User: The target is a DUF4430 domain-containing protein from Clostridia. Where does this 91-residue minibinder sit on it?

Target: MDRKKTLGFAALFIVAVIAADYLQNGREMSVYNSRSLTAGAIKQEHLIVVVNRLYIPDKMDCAREIVRKCRENDFSNIRFSYDYGIPNELHAAIYLSEHDVKRGKPVFTLSYTVKGGTLTDYNIVDNPQEFELVIE

Starting binder: DHKLPLKLGQSVRIQFNNGDGNSGVIFLLRKDDDPPVVEAFARVGDEELYFVVDIPDPPGQPIVTLTLSEILDSVAKEDPELAQKFRDIDN

Structure prediction before any mutation:
Amino acid sequence: MDRKKTLGFAALFIVAVIAADYLQNGREMSVYNSRSLTAGAIKQEHLIVVVNRLYIPDKMDCAREIVRKCRENDFSNIRFSYDYGIPNELHAAIYLSEHDVKRGKPVFTLSYTVKGGTLTDYNIVDNPQEFELVIE
Amino acid sequence: DHKLPLKLGQSVRIQFNNGDGNSGVIFLLRKDDDPPVVEAFARVGDEELYFVVDIPDPPGQPIVTLTLSEILDSVAKEDPELAQKFRDIDN
Repeated sequence: MDRKKTLGFAALFIVAVIAADYLQNGREMSVYNSRSLTAGAIKQEHLIVVVNRLYIPDKMDCAREIVRKCRENDFSNIRFSYDYGIPNELHAAIYLSEHDVKRGKPVFTLSYTVKGGTLTDYNIVDNPQEFELVIE
Repeated sequence: DHKLPLKLGQSVRIQFNNGDGNSGVIFLLRKDDDPPVVEAFARVGDEELYFVVDIPDPPGQPIVTLTLSEILDSVAKEDPELAQKFRDIDN
């Protein structure tokens, strides 16, 4: 085996490993877009979220992190305006990348709604114990 | 396509945001059934439009359901550039 070809292949492999690590772990999740719907006591948030990863190892952990970022207003690229009322429903479609959003192929969807489905005085920030998280 | 049920007298606010910092808002109000319209307001940045969304006269109909596509089509009839701005934000 030619030593120059072996060293060239090894260098390409190392670059590939570094690139894969960056693609999996080096980028923040972002909100691609959102819709906020307010009708009387109902305040829904509908998100398209891009995690910017090659794969999602645990969908429920990912969903919990998205809910936390919504509750704490902790997305880096968008800030929810809770001055008009804190949501009492969250719905999101989760994608690996922006490219996949255009293909319409989410990895999963989530909903974070009041247990029993009754909209009341509860909201996602003040009453997290009253909500259930479901993924599909 | 998102469905928006409106009761008589109900108002609905829809805000659109994208990750590039662009946003838009649509307000809807169903006042009464004479004339049978939903009064509406749409804005992106400095561009505004006050318009109506026509509905059939629905005597005895407690809920009228509109879709976002129908609302944006109504915007497009009067201001096609504004409608495109909403579509660009909402993808």

Expert: Along an exposed strand. The binder's second strand and the following loop form backbone hydrogen bonds with target Y32, S34, S36 and T38, while its C-terminal end meets target Y32, N33 and R35. All structures and outcomes here are model predictions, so experiments might show something different.

User: Does R13M/Q15A retain, exceed or fall short of the starting design's binding?

Expert: It is predicted to fall short. Binder R13 and Q15 pair with the backbone of target T38 and S36, but the variant cannot be placed reliably, and neither mutation can be blamed alone.

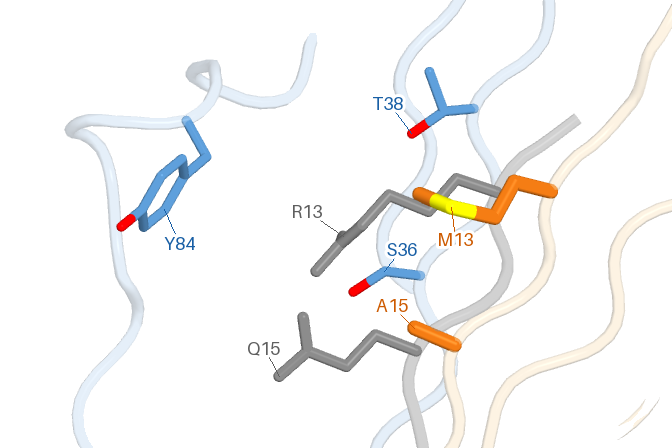
R13M/Q15A, with old side chains gray, new ones orange, and target S36, T38 and Y84 blue. These views use one predicted model apiece and draw its polar contacts as dashes; the text follows the consensus of the predictions, so the two can differ.

User: Is G19K an upgrade or a downgrade?

Expert: A predicted upgrade, and it becomes the baseline for later variants. In the loop after the second strand, lysine keeps glycine's backbone bond to target Y32, packs against target Y32 and E98, and forms a salt bridge with E98. Its reach and positive charge probably account for the gain.

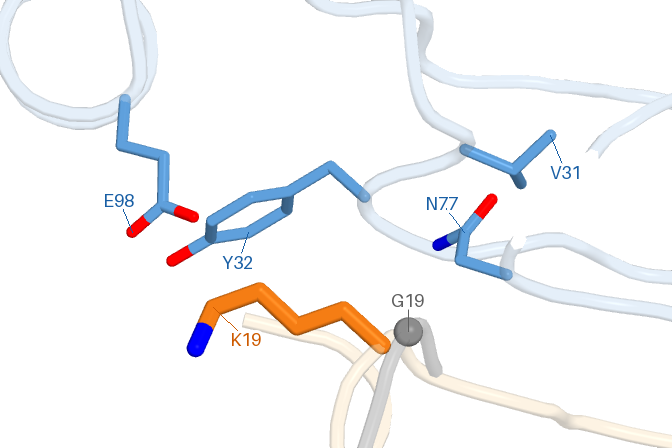
G19K with target V31, Y32, N77 and E98.

User: Would R13Y make a stronger or weaker binder?

Expert: Weaker, in the prediction. Tyrosine keeps the backbone bond to target T38 but loses arginine's packing against target Y84, though that loss need not be the cause.

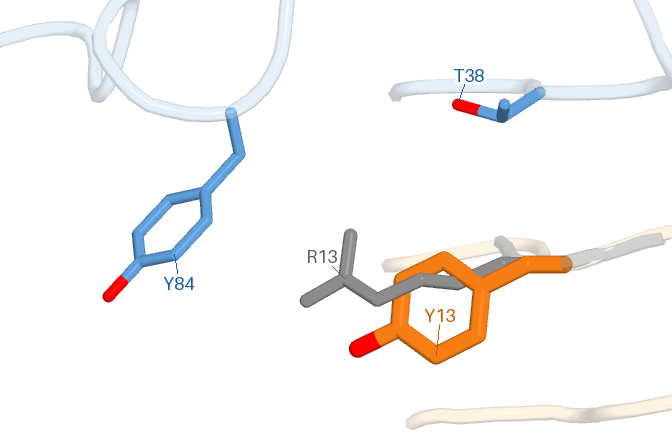
R13Y with target T38 and Y84.

User: Does H2Q match, exceed or fall short of the baseline?

Expert: It exceeds it in predicted binding and is carried forward. In the first strand, histidine rests against target H46, whereas glutamine only grazes target R35, L37, Q44 and H46. These contacts do not explain the gain.

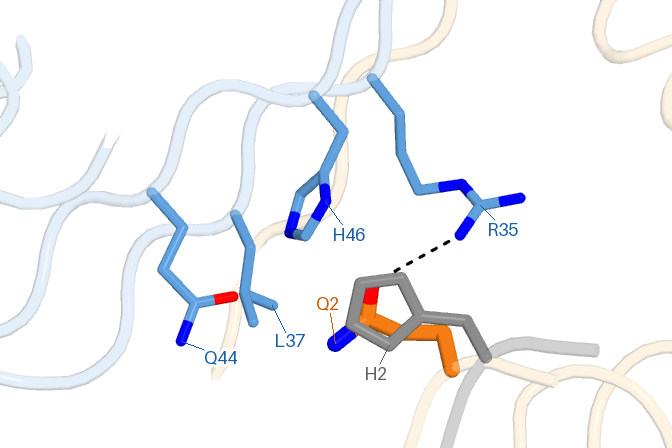
H2Q with target R35, L37, Q44 and H46.

User: Is I14L a step up or down?

Expert: Neither; a predicted sideways move, so I14 stays. This second-strand isoleucine only brushes target S36 and L37. Leucine packs against L37, but the added hydrophobic contact brings no evident benefit.

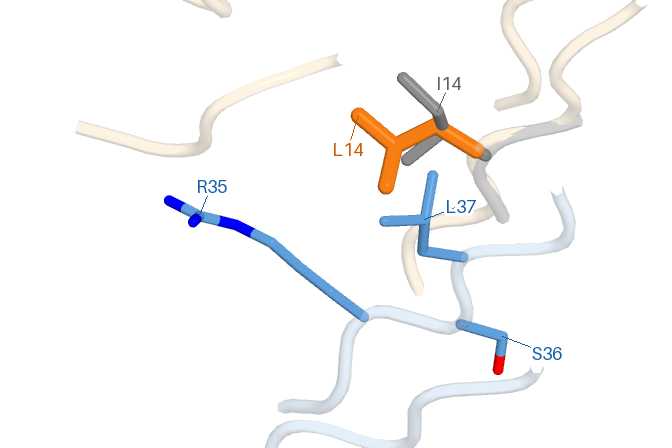
I14L with target R35, S36 and L37.

User: With R13I, is binding stronger or weaker?

Expert: Comparable, as modelled, and R13 stays. The backbone bond to target T38 survives, while packing on target Y84 and binder N17's side-chain hydrogen bond to target S34 disappear. Neither lost contact seems essential, which leaves tyrosine's setback unexplained.

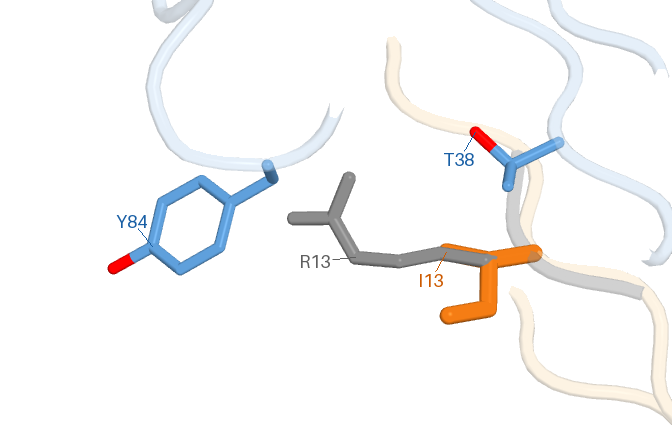
R13I with target T38 and Y84.

User: How does V44I measure up to the baseline?

Expert: It is expected to retain binding, and the baseline stands. Neither side chain makes a lasting target contact from this spot in the binder's fourth strand.

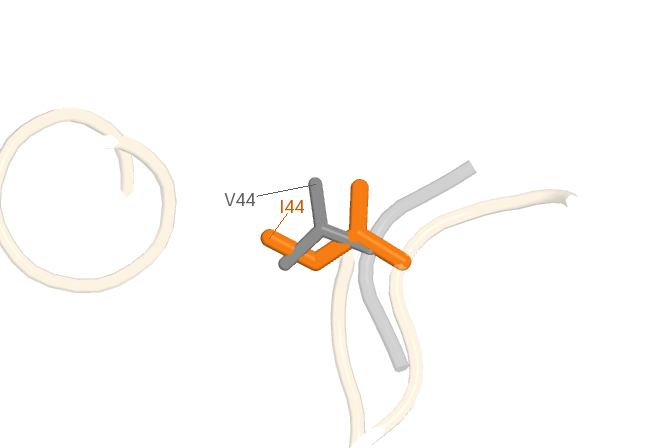
V44I, with no target residue near enough to draw.

User: Is N17Y/L68W an upgrade or a downgrade?

Expert: A predicted downgrade. Tyrosine keeps the backbone pairing with target S34 but trades asparagine's additional hydrogen bond for packing against target I78. Binder position 68, in the first helix, only skims target R35 either way, and binder V12 gains contact with target L37. Either bulky replacement could be responsible.

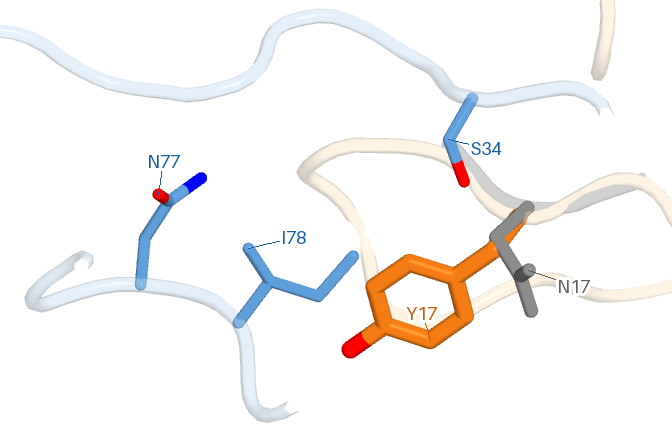
N17Y with target S34, N77 and I78.

User: Would you call I14A/D90E stronger or weaker?

Expert: Neither; computed binding is comparable, and the pair is not kept. Alanine, like isoleucine, just grazes target S36 and L37. In the second helix, glutamate preserves the salt bridge to target R35 and adds a backbone hydrogen bond with target N33. Binder Q2 gains packing against target L37 and H46, and binder L68 against R35, without net benefit.

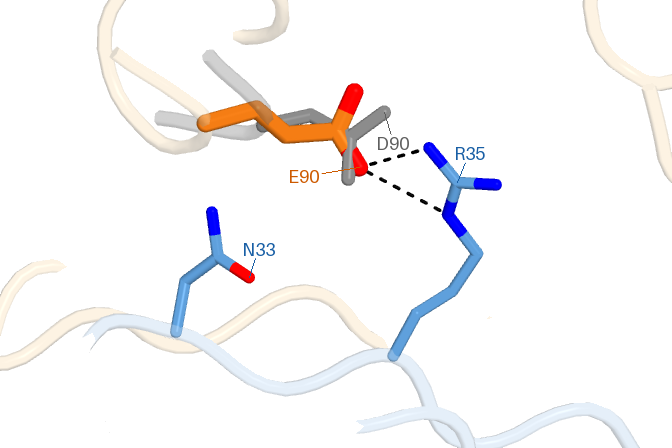
D90E with target N33 and R35.

User: Does I89K retain, exceed or fall short of baseline binding?

Expert: It falls far short in the prediction. Binder I89, in the second helix, hardly reaches target N33, yet the variant has no dependable bound arrangement. Isoleucine may support the binder's own hydrophobic packing, which a charge would disturb.

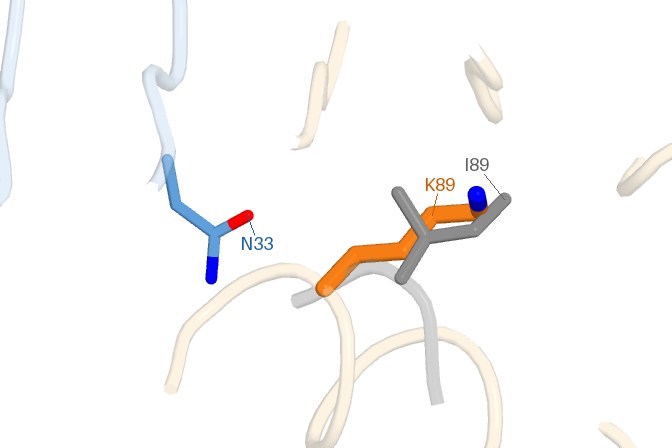
I89K with target N33.

User: Is Q10S/R13W a step up or down?

Expert: A sideways move in predicted binding, so the baseline holds. Serine gives up the loop glutamine's faint contact with target A39 and G40. Tryptophan keeps the backbone bond to target T38 and lies against that residue instead of target Y84, perhaps an even trade.

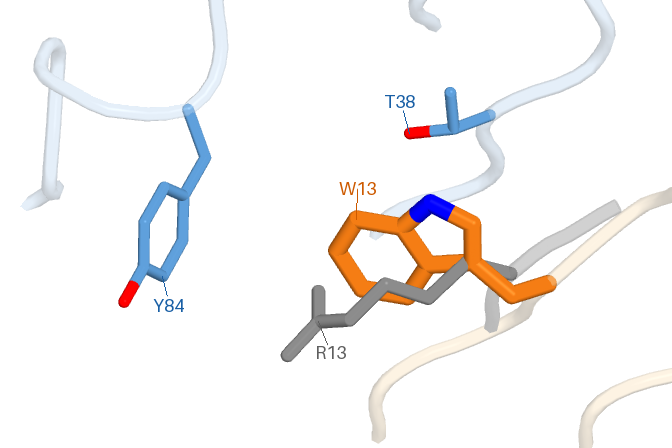
R13W with target T38 and Y84.

User: Would V12N/Q15N bind more strongly or more weakly?

Expert: More weakly, as modelled. The asparagines preserve the packing on target A39 and backbone pairing with target S36, respectively. Binder D90 gains a backbone hydrogen bond with target N33, while binder N17 loses its side-chain bond to target S34. Asparagine generally suits strands poorly, which may matter here, but the two mutations cannot be separated.

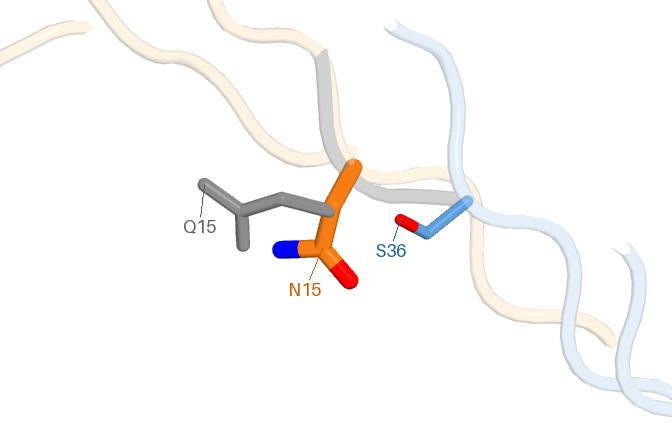
Q15N with target S36.

User: Where does R13Y/L68Y stand against the baseline?

Expert: It is predicted to fall short. Binder Y13 again keeps the bond to target T38 and loses target Y84, while Y68 packs against target R35, which leucine only skims. Binder V12 gains packing on target L37, binder N91 gains a backbone bond with target Y32, and binder N17 loses its side-chain bond. Since R13Y also fares worse alone, it is a plausible cause.

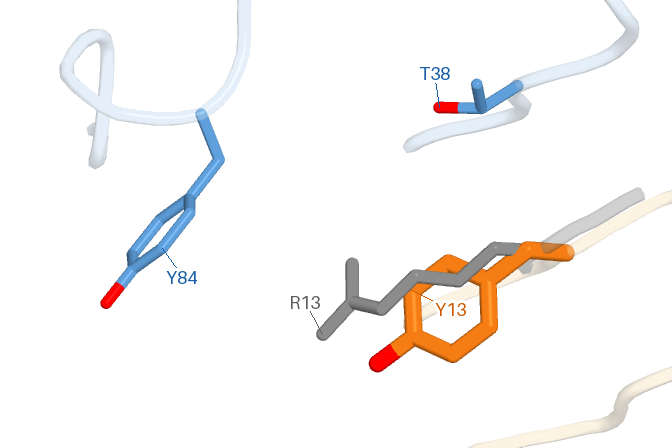
R13Y with target T38 and Y84.

User: Is N18T an upgrade or a downgrade?

Expert: A large predicted downgrade. Binder N18 lies against target N33 at the end of the second strand, and with threonine no reliable complex emerges. Branching so close to the backbone may fit poorly there.

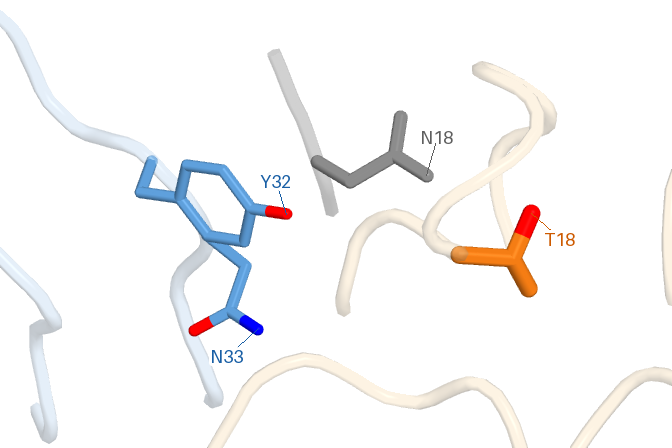
N18T laid onto the earlier design's pose, with target Y32 and N33.

User: Does Q15E/D90Q give a stronger or weaker binder?

Expert: Stronger, by prediction, and both mutations join the baseline. Glutamate keeps the backbone pairing with target S36. Binder Q90 exchanges the salt bridge to target R35 for a backbone hydrogen bond with target N33, and binder N17 loses its side-chain bond to target S34. The salt bridge appears dispensable, but neither mutation can take sole credit.

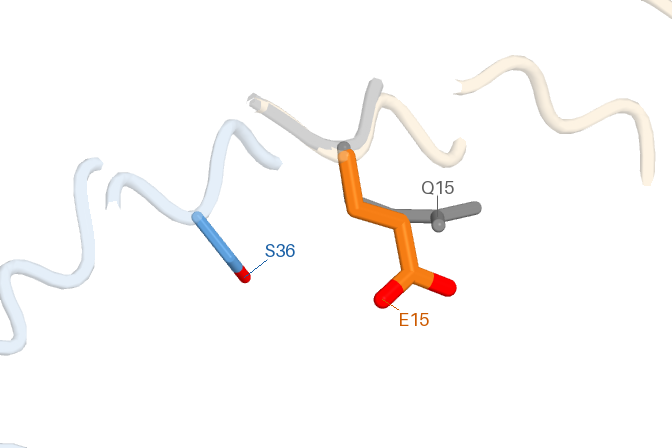
Q15E with target S36.

User: Does I14V/E15S match, exceed or trail that baseline?

Expert: It matches it in computed binding and is not adopted. Binder I14 now packs against target R35, as does valine, and serine maintains the backbone bond to target S36. A negative charge at binder position 15 therefore seems unnecessary.

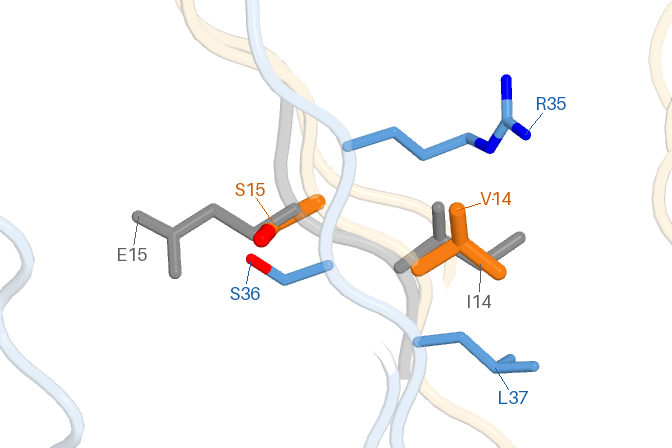
I14V/E15S with target R35, S36 and L37.

User: Is I14R/I89Q a step up or down?

Expert: A large step down in predicted binding. Binder I14 rests against target R35 and binder I89 grazes target N33, but the variant cannot be placed with confidence. Arginine might repel R35, or losing I89 might unsettle the binder, consistent with I89K.

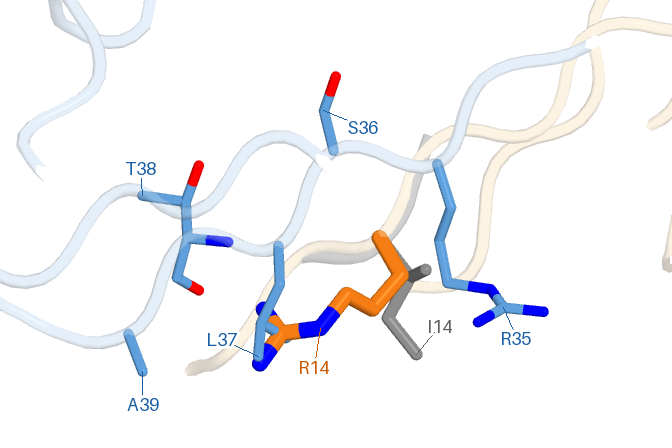
I14R laid onto the earlier design's pose, with target R35, S36, L37, T38 and A39.

User: Would S11P be stronger or weaker?

Expert: Stronger, as predicted, and it is kept. Both serine and proline only brush target T38, A39 and G40, but neighboring binder Q10 now packs against G40. Proline restricts the backbone and may hold this loop in a favorable shape.

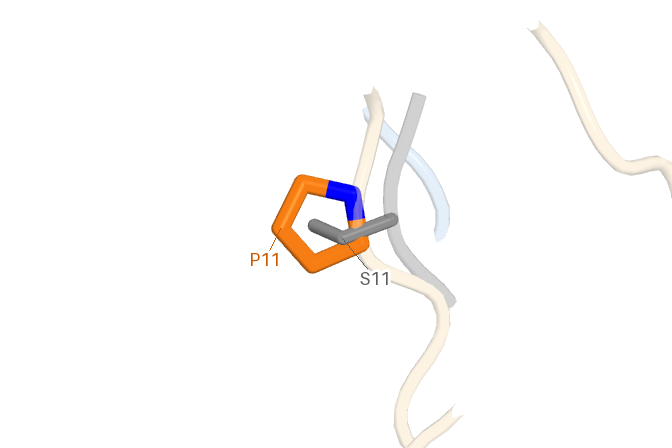
S11P, with no target residue near enough to draw.

User: Which design ranks best overall?

Expert: The one carrying H2Q/S11P/Q15E/G19K/D90Q, which has a confidently modelled interface and far better predicted binding than the start.

Final binder: DQKLPLKLGQPVRIEFNNKDGNSGVIFLLRKDDDPPVVEAFARVGDEELYFVVDIPDPPGQPIVTLTLSEILDSVAKEDPELAQKFRDIQN

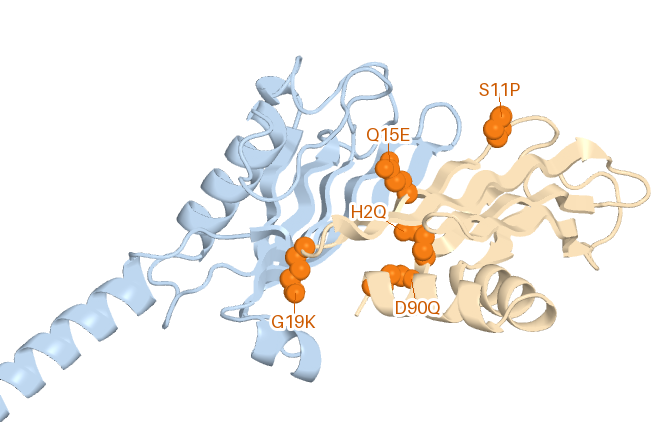
The final complex, with the target pale blue, the binder pale orange and side chains that differ from the start as orange spheres.

User: What does this target want from a binder?

Expert: The predictions favor strand pairing, with binder positions 13, 15, 17 and 19 bonded to the backbone of target T38, S36, S34 and Y32. Between them, binder V12 packs against target A39, binder I14 and F16 against target R35, and binder N18 against target N33. At the ends, they favor proline at binder position 11 and a long, positive side chain at 19 to reach target E98.

Neutral polar residues suit the flanks: in the final model, binder Q2 hydrogen-bonds to target R35 and H46, and binder Q90 makes a backbone bond with target N33, though its benefit is seen only alongside E15. Binder position 14 accepts several aliphatic side chains, and 13 accepts arginine, isoleucine or, with Q10S, tryptophan.

The predictions disfavor tyrosine at binder position 13 and, far more sharply, threonine at 18 or lysine in place of hydrophobic I89. I14R/I89Q is also strongly disfavored, and R13M/Q15A, N17Y/L68W and V12N/Q15N less severely, each judged only as a pair.